The target is the IrrE N-terminal-like domain-containing protein from an unclassified Rathayibacter, possibly just one domain of it.

Target sequence: MVVLVKDAAREAAVSTVAAFWRGGVPVDPYAVAKNLGIRVFERSLPEGTSGFIRKLVHEDAEVYLETSHSKLRKRFTLAHEIGHYIERTEIQDKPDEDFGFVEKRGGRTDVHEFFANEFAANLLMPEEAIRSAYKRERNAILLAAEFQVSVSAMRLRLDKLRLLE

Starting binder: MDWENLTDDELEDLKYVRKKMSKWIKRLRRNFRIARETGDEELYERTKRQARRLRKAFEVHFA

This is the structural model for those sequences.
Amino acid sequence: MVVLVKDAAREAAVSTVAAFWRGGVPVDPYAVAKNLGIRVFERSLPEGTSGFIRKLVHEDAEVYLETSHSKLRKRFTLAHEIGHYIERTEIQDKPDEDFGFVEKRGGRTDVHEFFANEFAANLLMPEEAIRSAYKRERNAILLAAEFQVSVSAMRLRLDKLRLLE
Amino acid sequence: MDWENLTDDELEDLKYVRKKMSKWIKRLRRNFRIARETGDEELYERTKRQARRLRKAFEVHFA
Repeated sequence: MVVLVKDAAREAAVSTVAAFWRGGVPVDPYAVAKNLGIRVFERSLPEGTSGFIRKLVHEDAEVYLETSHSKLRKRFTLAHEIGHYIERTEIQDKPDEDFGFVEKRGGRTDVHEFFANEFAANLLMPEEAIRSAYKRERNAILLAAEFQVSVSAMRLRLDKLRLLE
Repeated sequence: MDWENLTDDELEDLKYVRKKMSKWIKRLRRNFRIARETGDEELYERTKRQARRLRKAFEVHFA
């Protein structure tokens, strides 16, 4: 049986929310990171870098976020970096090895970046929560505010879930 | 929000939100007027709730 990367990311995000978040919507990626033992810092990063994760053997993982980015952008970047963490530690079963990802400008897009983006979308916008909210509210701007994501992210999510016509 | 460092995507989101909010403000004004003219308490309360939701959305998207 072949498991699609997007399905693996969705399942991982669902599991992560169930294990490390109990607050409903909006999902708080900072609380998720804390409960995973990930330390989160905001710093001035090199031009074009939104964030990155670093994990050293026998130390807590650290995520660095570009401090000048908007709140919504930092939330997505953090969810993305949690995705890299979960992929390495839970899916690849390498929880205590050195690794690091540097978010890159105009750089390579690979399966790991695709996984992390799909993970972030599913973490911040769980499918069942979206479907439930969409029954009450069809306005993407109001939905984006409820889930604390950008309007572009919410519109894309609704389109991928086939809720837009 | 750091207005000096908006990405192109963030700028497009803000433009989209501004355009839609203009239309919503017009609808809210119309609905408040109708509620006052007809004494429709349900419409008035519903419109108040919609106005609060619009304000919160504005704060989230422009914060």

All structures and outcomes described here were computed by a model, and none was measured in an experiment.

The first step, Ala57→Tyr in the binder's second helix, was predicted to destabilize the complex. Neither the starting design nor the mutant could be placed on the target with confidence, so there were no reliable contacts to explain the result. The starting design remained the best so far.

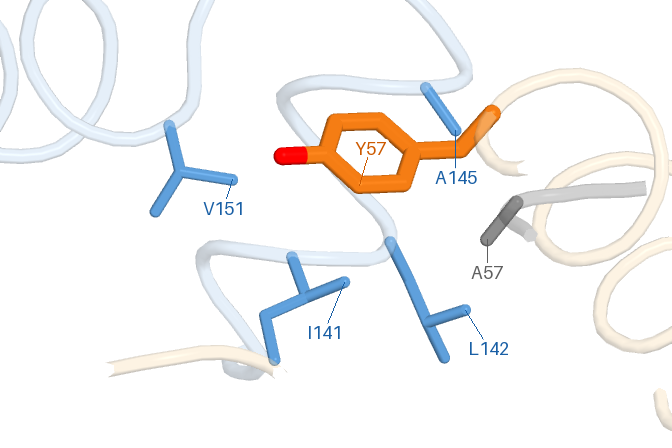
Ala57→Tyr with the target's Ile141, Leu142, Ala145 and Val151, showing the old side chain in gray, the new one in orange and target residues in blue. In every panel, a dashed line is a polar contact in that particular model; the text goes by what most predictions agree on, which may be fewer bonds.

Val17→Gly, in the first helix, was also predicted to destabilize the complex. Again, neither version had a dependable binding position. Glycine removes a hydrophobic side chain and tends to loosen a helix, and either effect might have contributed. Valine stayed.

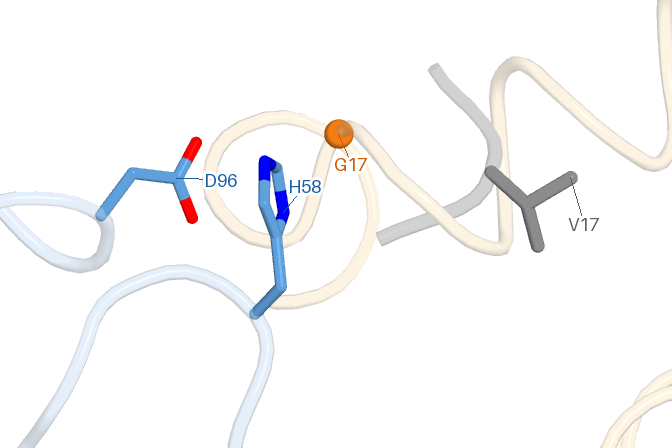
Val17→Gly with the target's His58 and Asp96, the old binder laid onto the new pose.

With Asp13→Glu, the prediction was a more stable complex. Where the aspartate design had no settled position, Glu13 in the first helix lay against the target's Ser150 and Val151 and made hydrogen bonds to the backbone of Val151 and Ser152, as well as to the Ser152 side chain. Glutamate has the same charge as aspartate but is one methylene longer, which probably let its carboxylate reach these groups where a target loop runs into a helix. This became the best design so far.

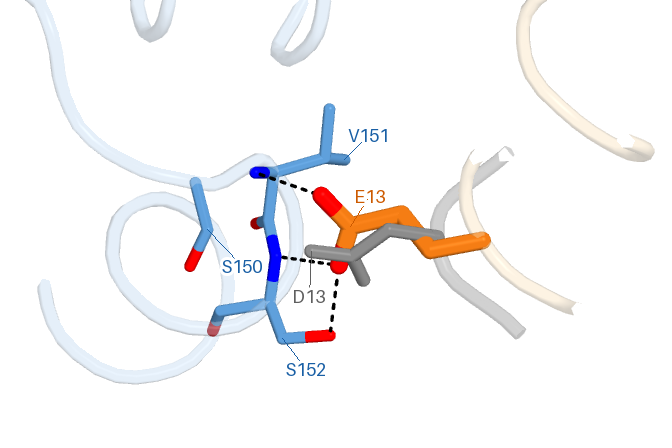
Asp13→Glu with the target's Ser150, Val151 and Ser152.

Glu10→Gln was predicted to destabilize the complex severely. The binder's Glu10, in the first helix, had formed a salt bridge with the target's Arg73, and with glutamine the binder could no longer be placed reliably. The two side chains are nearly the same size, so the loss of negative charge was the likely cause. Glu10 was retained.

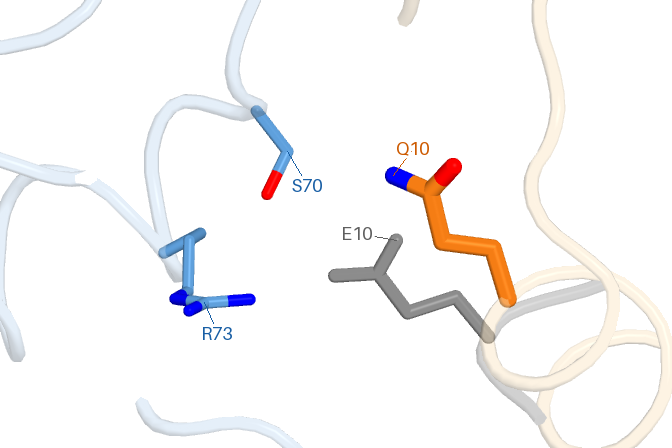
Glu10→Gln with the target's Ser70 and Arg73.

The next step, Tyr16→Trp/Arg53→Tyr, gave a predicted drop in stability. In the first helix, Tyr16 had rested against the target's Ile141 and Arg155 and hydrogen-bonded to Arg155, while in the second, Arg53 had formed a salt bridge with the target's Glu137. The double mutant had no well-defined pose. Tryptophan lacks the tyrosine hydroxyl and tyrosine lacks the arginine charge, but this step could not separate their effects. Neither was kept.

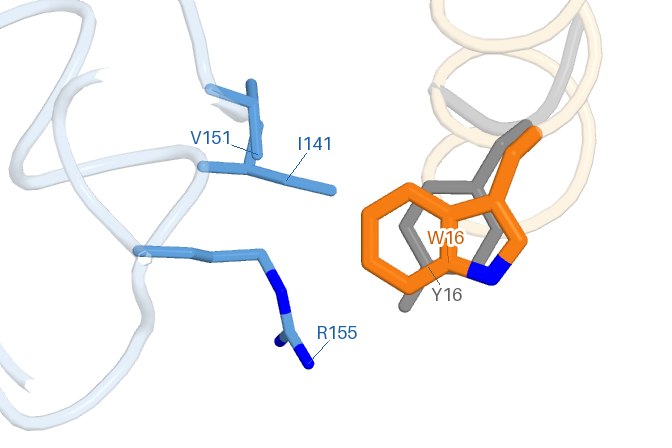
Tyr16→Trp with the target's Ile141, Val151 and Arg155.

Met21→Leu left the predicted stability essentially unchanged. Both side chains only grazed the target's Ile141 from the first helix, so exchanging one medium-sized hydrophobic residue for another presumably mattered little at this fringe of the interface. The best design so far kept its methionine.

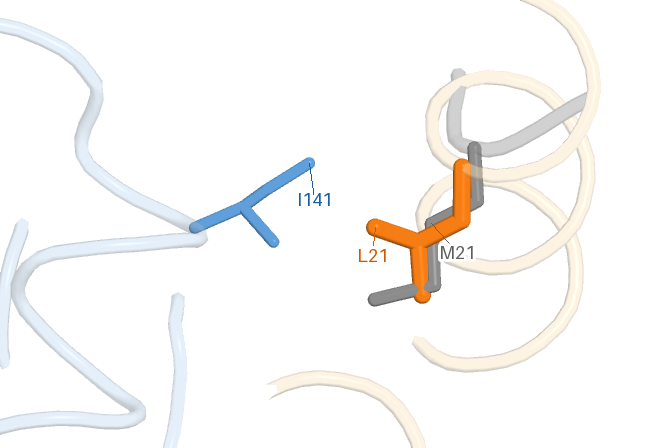
Met21→Leu with the target's Ile141.

Together, Glu13→Ile/Tyr16→Asn were predicted to destabilize the complex greatly. Isoleucine cannot make the side-chain hydrogen bonds that Glu13 had made to the target's Val151 and Ser152, and asparagine has no ring to lay against Ile141 and Arg155. No trustworthy pose remained. Either loss, or both, could have been responsible, and the pair was discarded.

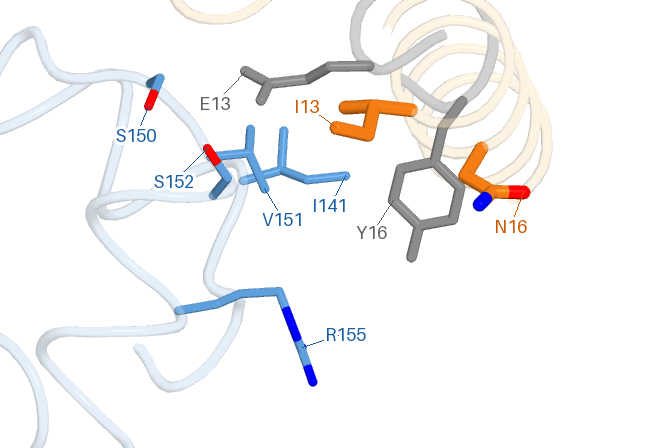
Glu13→Ile/Tyr16→Asn with the target's Ile141, Ser150, Val151, Ser152 and Arg155.

Arg53→Tyr on its own brought a large predicted destabilization. The salt bridge to the target's Glu137 disappeared along with any reliable placement of the binder. This mutation was therefore harmful without help from Tyr16→Trp, although it was unclear whether the missing charge or the rigid aromatic ring was to blame. Arg53 stayed.

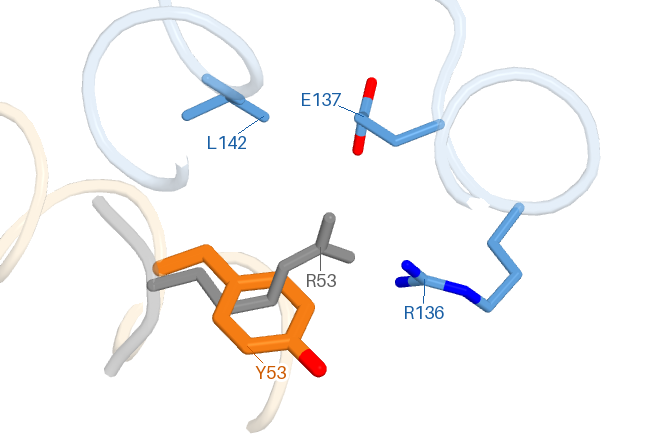
Arg53→Tyr with the target's Arg136, Glu137 and Leu142.

For Glu13→Tyr/Leu54→Ile, the modelled complex was far less stable. Glu13 had been hydrogen-bonded to the target's Val151 and Ser152, whereas Leu54 in the second helix had made no lasting contact with the target. The mutant's position was uncertain. Losing the carboxylate seemed the likelier cause, though an effect of isoleucine on the binder's own fold could not be excluded. Both mutations were dropped.

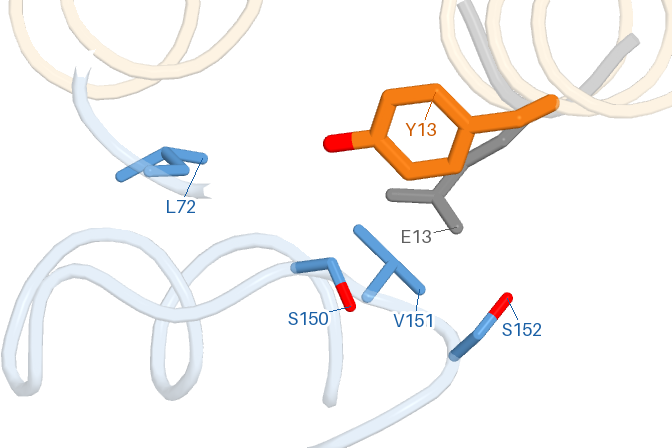
Glu13→Tyr with the target's Leu72, Ser150, Val151 and Ser152.

Leu11→Arg was predicted to stabilize the complex. Neither residue touched the target consistently, so the contacts did not explain the gain. Arginine may simply have suited this acidic stretch of the binder's first helix. It was carried forward alongside Glu13.

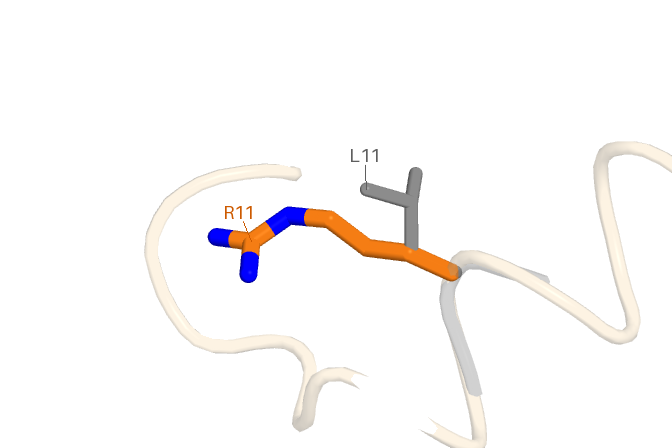
Leu11→Arg, with no target residue near enough to be drawn.

A sharp fall in predicted stability followed Ala57→Ile. The alanine had lightly touched the target's Leu142 and Ala145, and with isoleucine the binder lost its defined position. Since tyrosine had also been unfavorable here, there may be little room for a bulky side chain between the binder's second helix and this target helix. Alanine was kept.

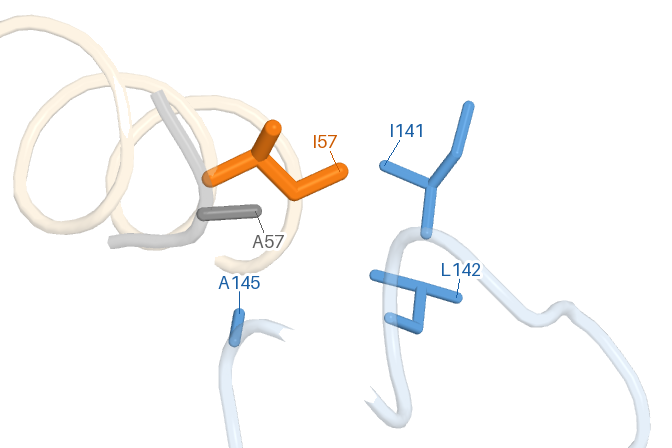
Ala57→Ile with the target's Ile141, Leu142 and Ala145.

Glu13→Tyr/Trp24→Phe was predicted to be strongly destabilizing. Glu13 had supplied its hydrogen bonds to the target's Val151 and Ser152, and Trp24, farther along the first helix, had covered Asn139, Ile141 and Leu142. The mutant could not be docked convincingly, and the pair was rejected. Every variant that gave up Glu13 had fared badly, but each carried a second mutation, and here the smaller ring at position 24 may have shared the blame.

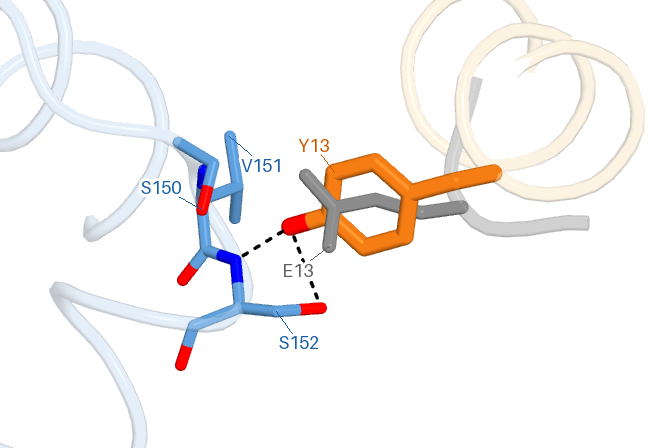
Glu13→Tyr with the target's Ser150, Val151 and Ser152.

Asp2→Asn, in the binder's N-terminal loop, was predicted to make the complex more stable. Both residues merely brushed the target's Ser68. The mutation removed a negative charge with little change in shape, but the contacts offered no clear reason for the benefit. Asn2 joined the best design so far.

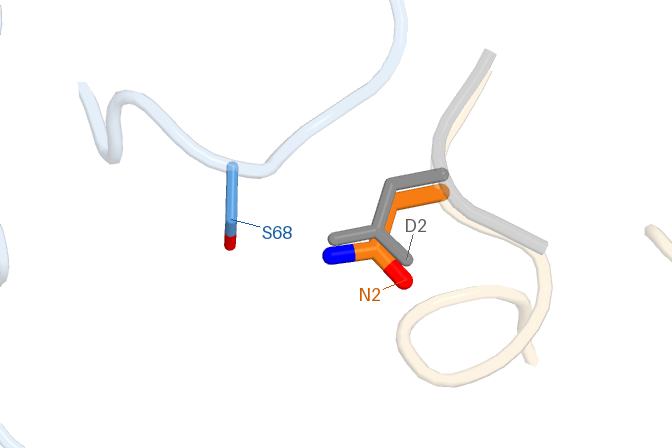
Asp2→Asn with the target's Ser68.

Lys56→Leu lowered the predicted stability of the complex. This position in the second helix had no persistent target contact before or after, so any explanation is speculative. Leucine may have added hydrophobic surface with nothing to bury it against. Lysine remained.

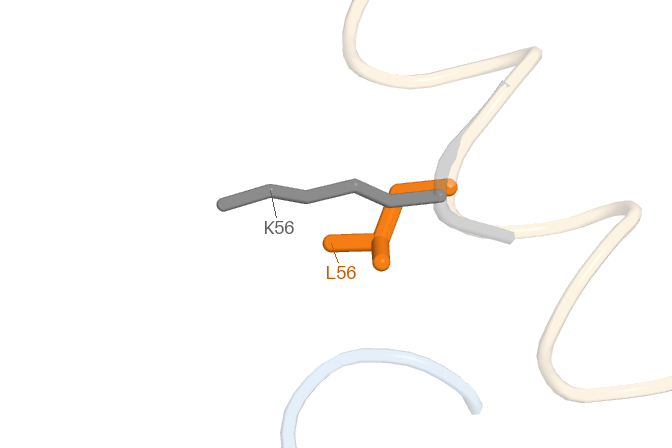
Lys56→Leu, with no target residue near enough to be drawn.

Arg53→Glu was predicted to neither stabilize nor destabilize the complex appreciably. Yet it replaced the salt bridge to the target's Glu137 with two negative charges close together. The salt bridge therefore appeared dispensable, and its loss alone was a poor explanation for the earlier tyrosine result. This position may instead prefer a flexible, water-friendly side chain to an aromatic ring. With nothing gained, Arg53 was retained.

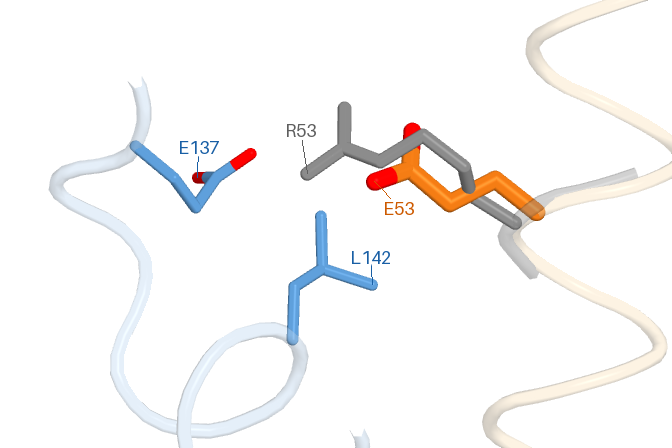
Arg53→Glu with the target's Glu137 and Leu142.

Trp24→Leu was predicted to destabilize the complex. Tryptophan had spanned the target's Asn139, Ile141 and Leu142, but leucine only just reached Asn139. Elsewhere, the binder's Met21 settled against Ile141 and its Tyr16 lost the hydrogen bond to Arg155. The broad indole ring apparently covered this largely hydrophobic patch in a way leucine could not, and it may have helped position the rest of the helix. Trp24 stayed.

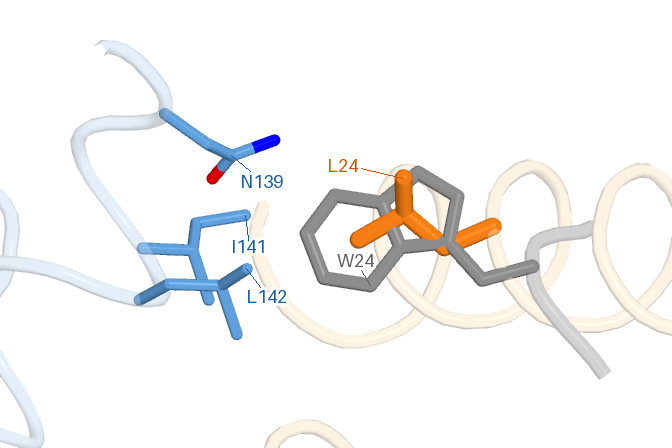
Trp24→Leu with the target's Asn139, Ile141 and Leu142.

The combination Lys20→Gln/His61→Phe was predicted to stabilize the complex. Position 20, in the first helix, lay against the target's Ile141 both before and after. In the second helix, His61 had hydrogen-bonded to the backbone of Ile141 and rested on Ala144, whereas Phe61 gave up that bond and nestled among Leu72, Ile141, Ala144, Ala145 and Val151. The binder's Glu13 also regained contact with Ser150, while its Asn5 lost a hydrogen bond to Ser68. A nonpolar ring filling a nonpolar pocket was the most plausible source of the gain, although neither mutation was tested alone. Both were carried forward.

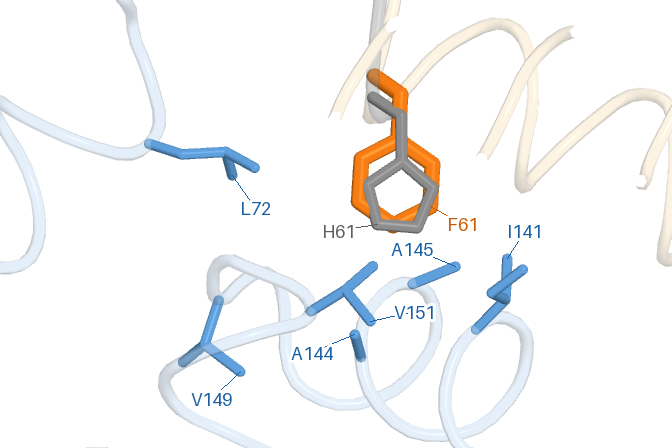
His61→Phe with the target's Leu72, Ile141, Ala144, Ala145, Val149 and Val151.

Met1→Leu/Leu54→Val produced a predicted gain in stability. Met1, at the tip of the N-terminal loop, had made no regular contact, and Leu1 only skimmed the target's Ser70. Position 54 stayed out of steady contact with either side chain. These small differences did not account for the improvement or show which mutation caused it. Both were kept.

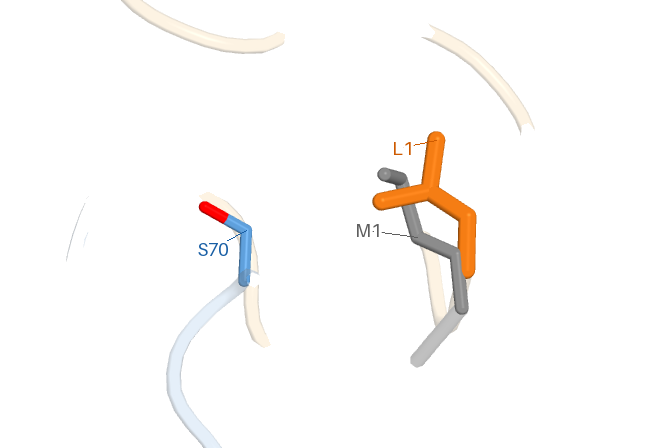
Met1→Leu with the target's Ser70.

That design was the best overall, carrying Met1→Leu/Asp2→Asn/Leu11→Arg/Asp13→Glu/Lys20→Gln/Leu54→Val/His61→Phe. Its complex was predicted to be far more stable than that of the starting design, and its interface was modelled with confidence.

Final binder: LNWENLTDDEREELKYVRKQMSKWIKRLRRNFRIARETGDEELYERTKRQARRVRKAFEVFFA

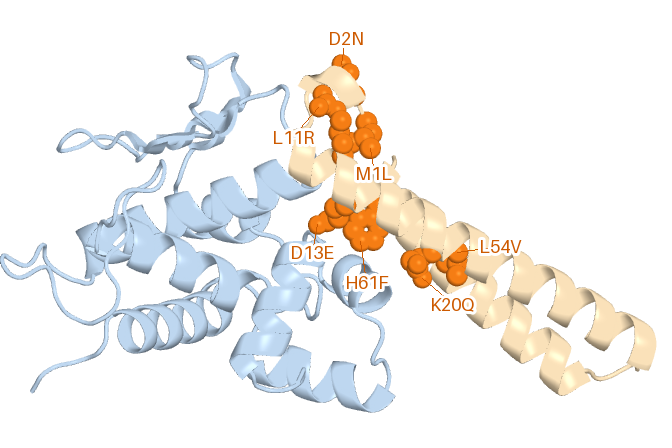
The whole final complex, with the target in pale blue, the binder in pale orange and the side chains that differ from the start as orange spheres.

For this target, the predictions favor a binder that combines a precise polar anchor with broad hydrophobic cover. The anchor is glutamate at binder position 13, long enough to hydrogen-bond to the target's Val151 backbone and to Ser152. A negative charge at position 10 is also favored, even though its salt bridge to Arg73 was not among the contacts seen in the final model.

The hydrophobic cover centers on the target's Ile141, which the binder's Tyr16, Val17, Gln20, Trp24 and Phe61 all touched. The predictions favor a large aromatic side chain at position 24, over Asn139, Ile141 and Leu142. They also appear to favor a nonpolar ring at 61, in the pocket lined by Leu72, Ile141, Ala144, Ala145 and Val151, and tyrosine at 16, where it can both pack against and hydrogen-bond to Arg155, though neither position was changed alone. The binder's Val60, against Leu72, Ala145 and Gln148, and Asn5, against Ser68, completed the interface but were never varied.

The changes the models disfavor are shortening or replacing Glu13, neutralizing Glu10, shrinking Val17 to glycine or Trp24 to leucine, putting bulk at position 57, and introducing tyrosine at 53 or leucine at 56. There appears to be more freedom at position 21, which accepted leucine, and at position 53, which accepted either charge despite lying next to the target's Glu137.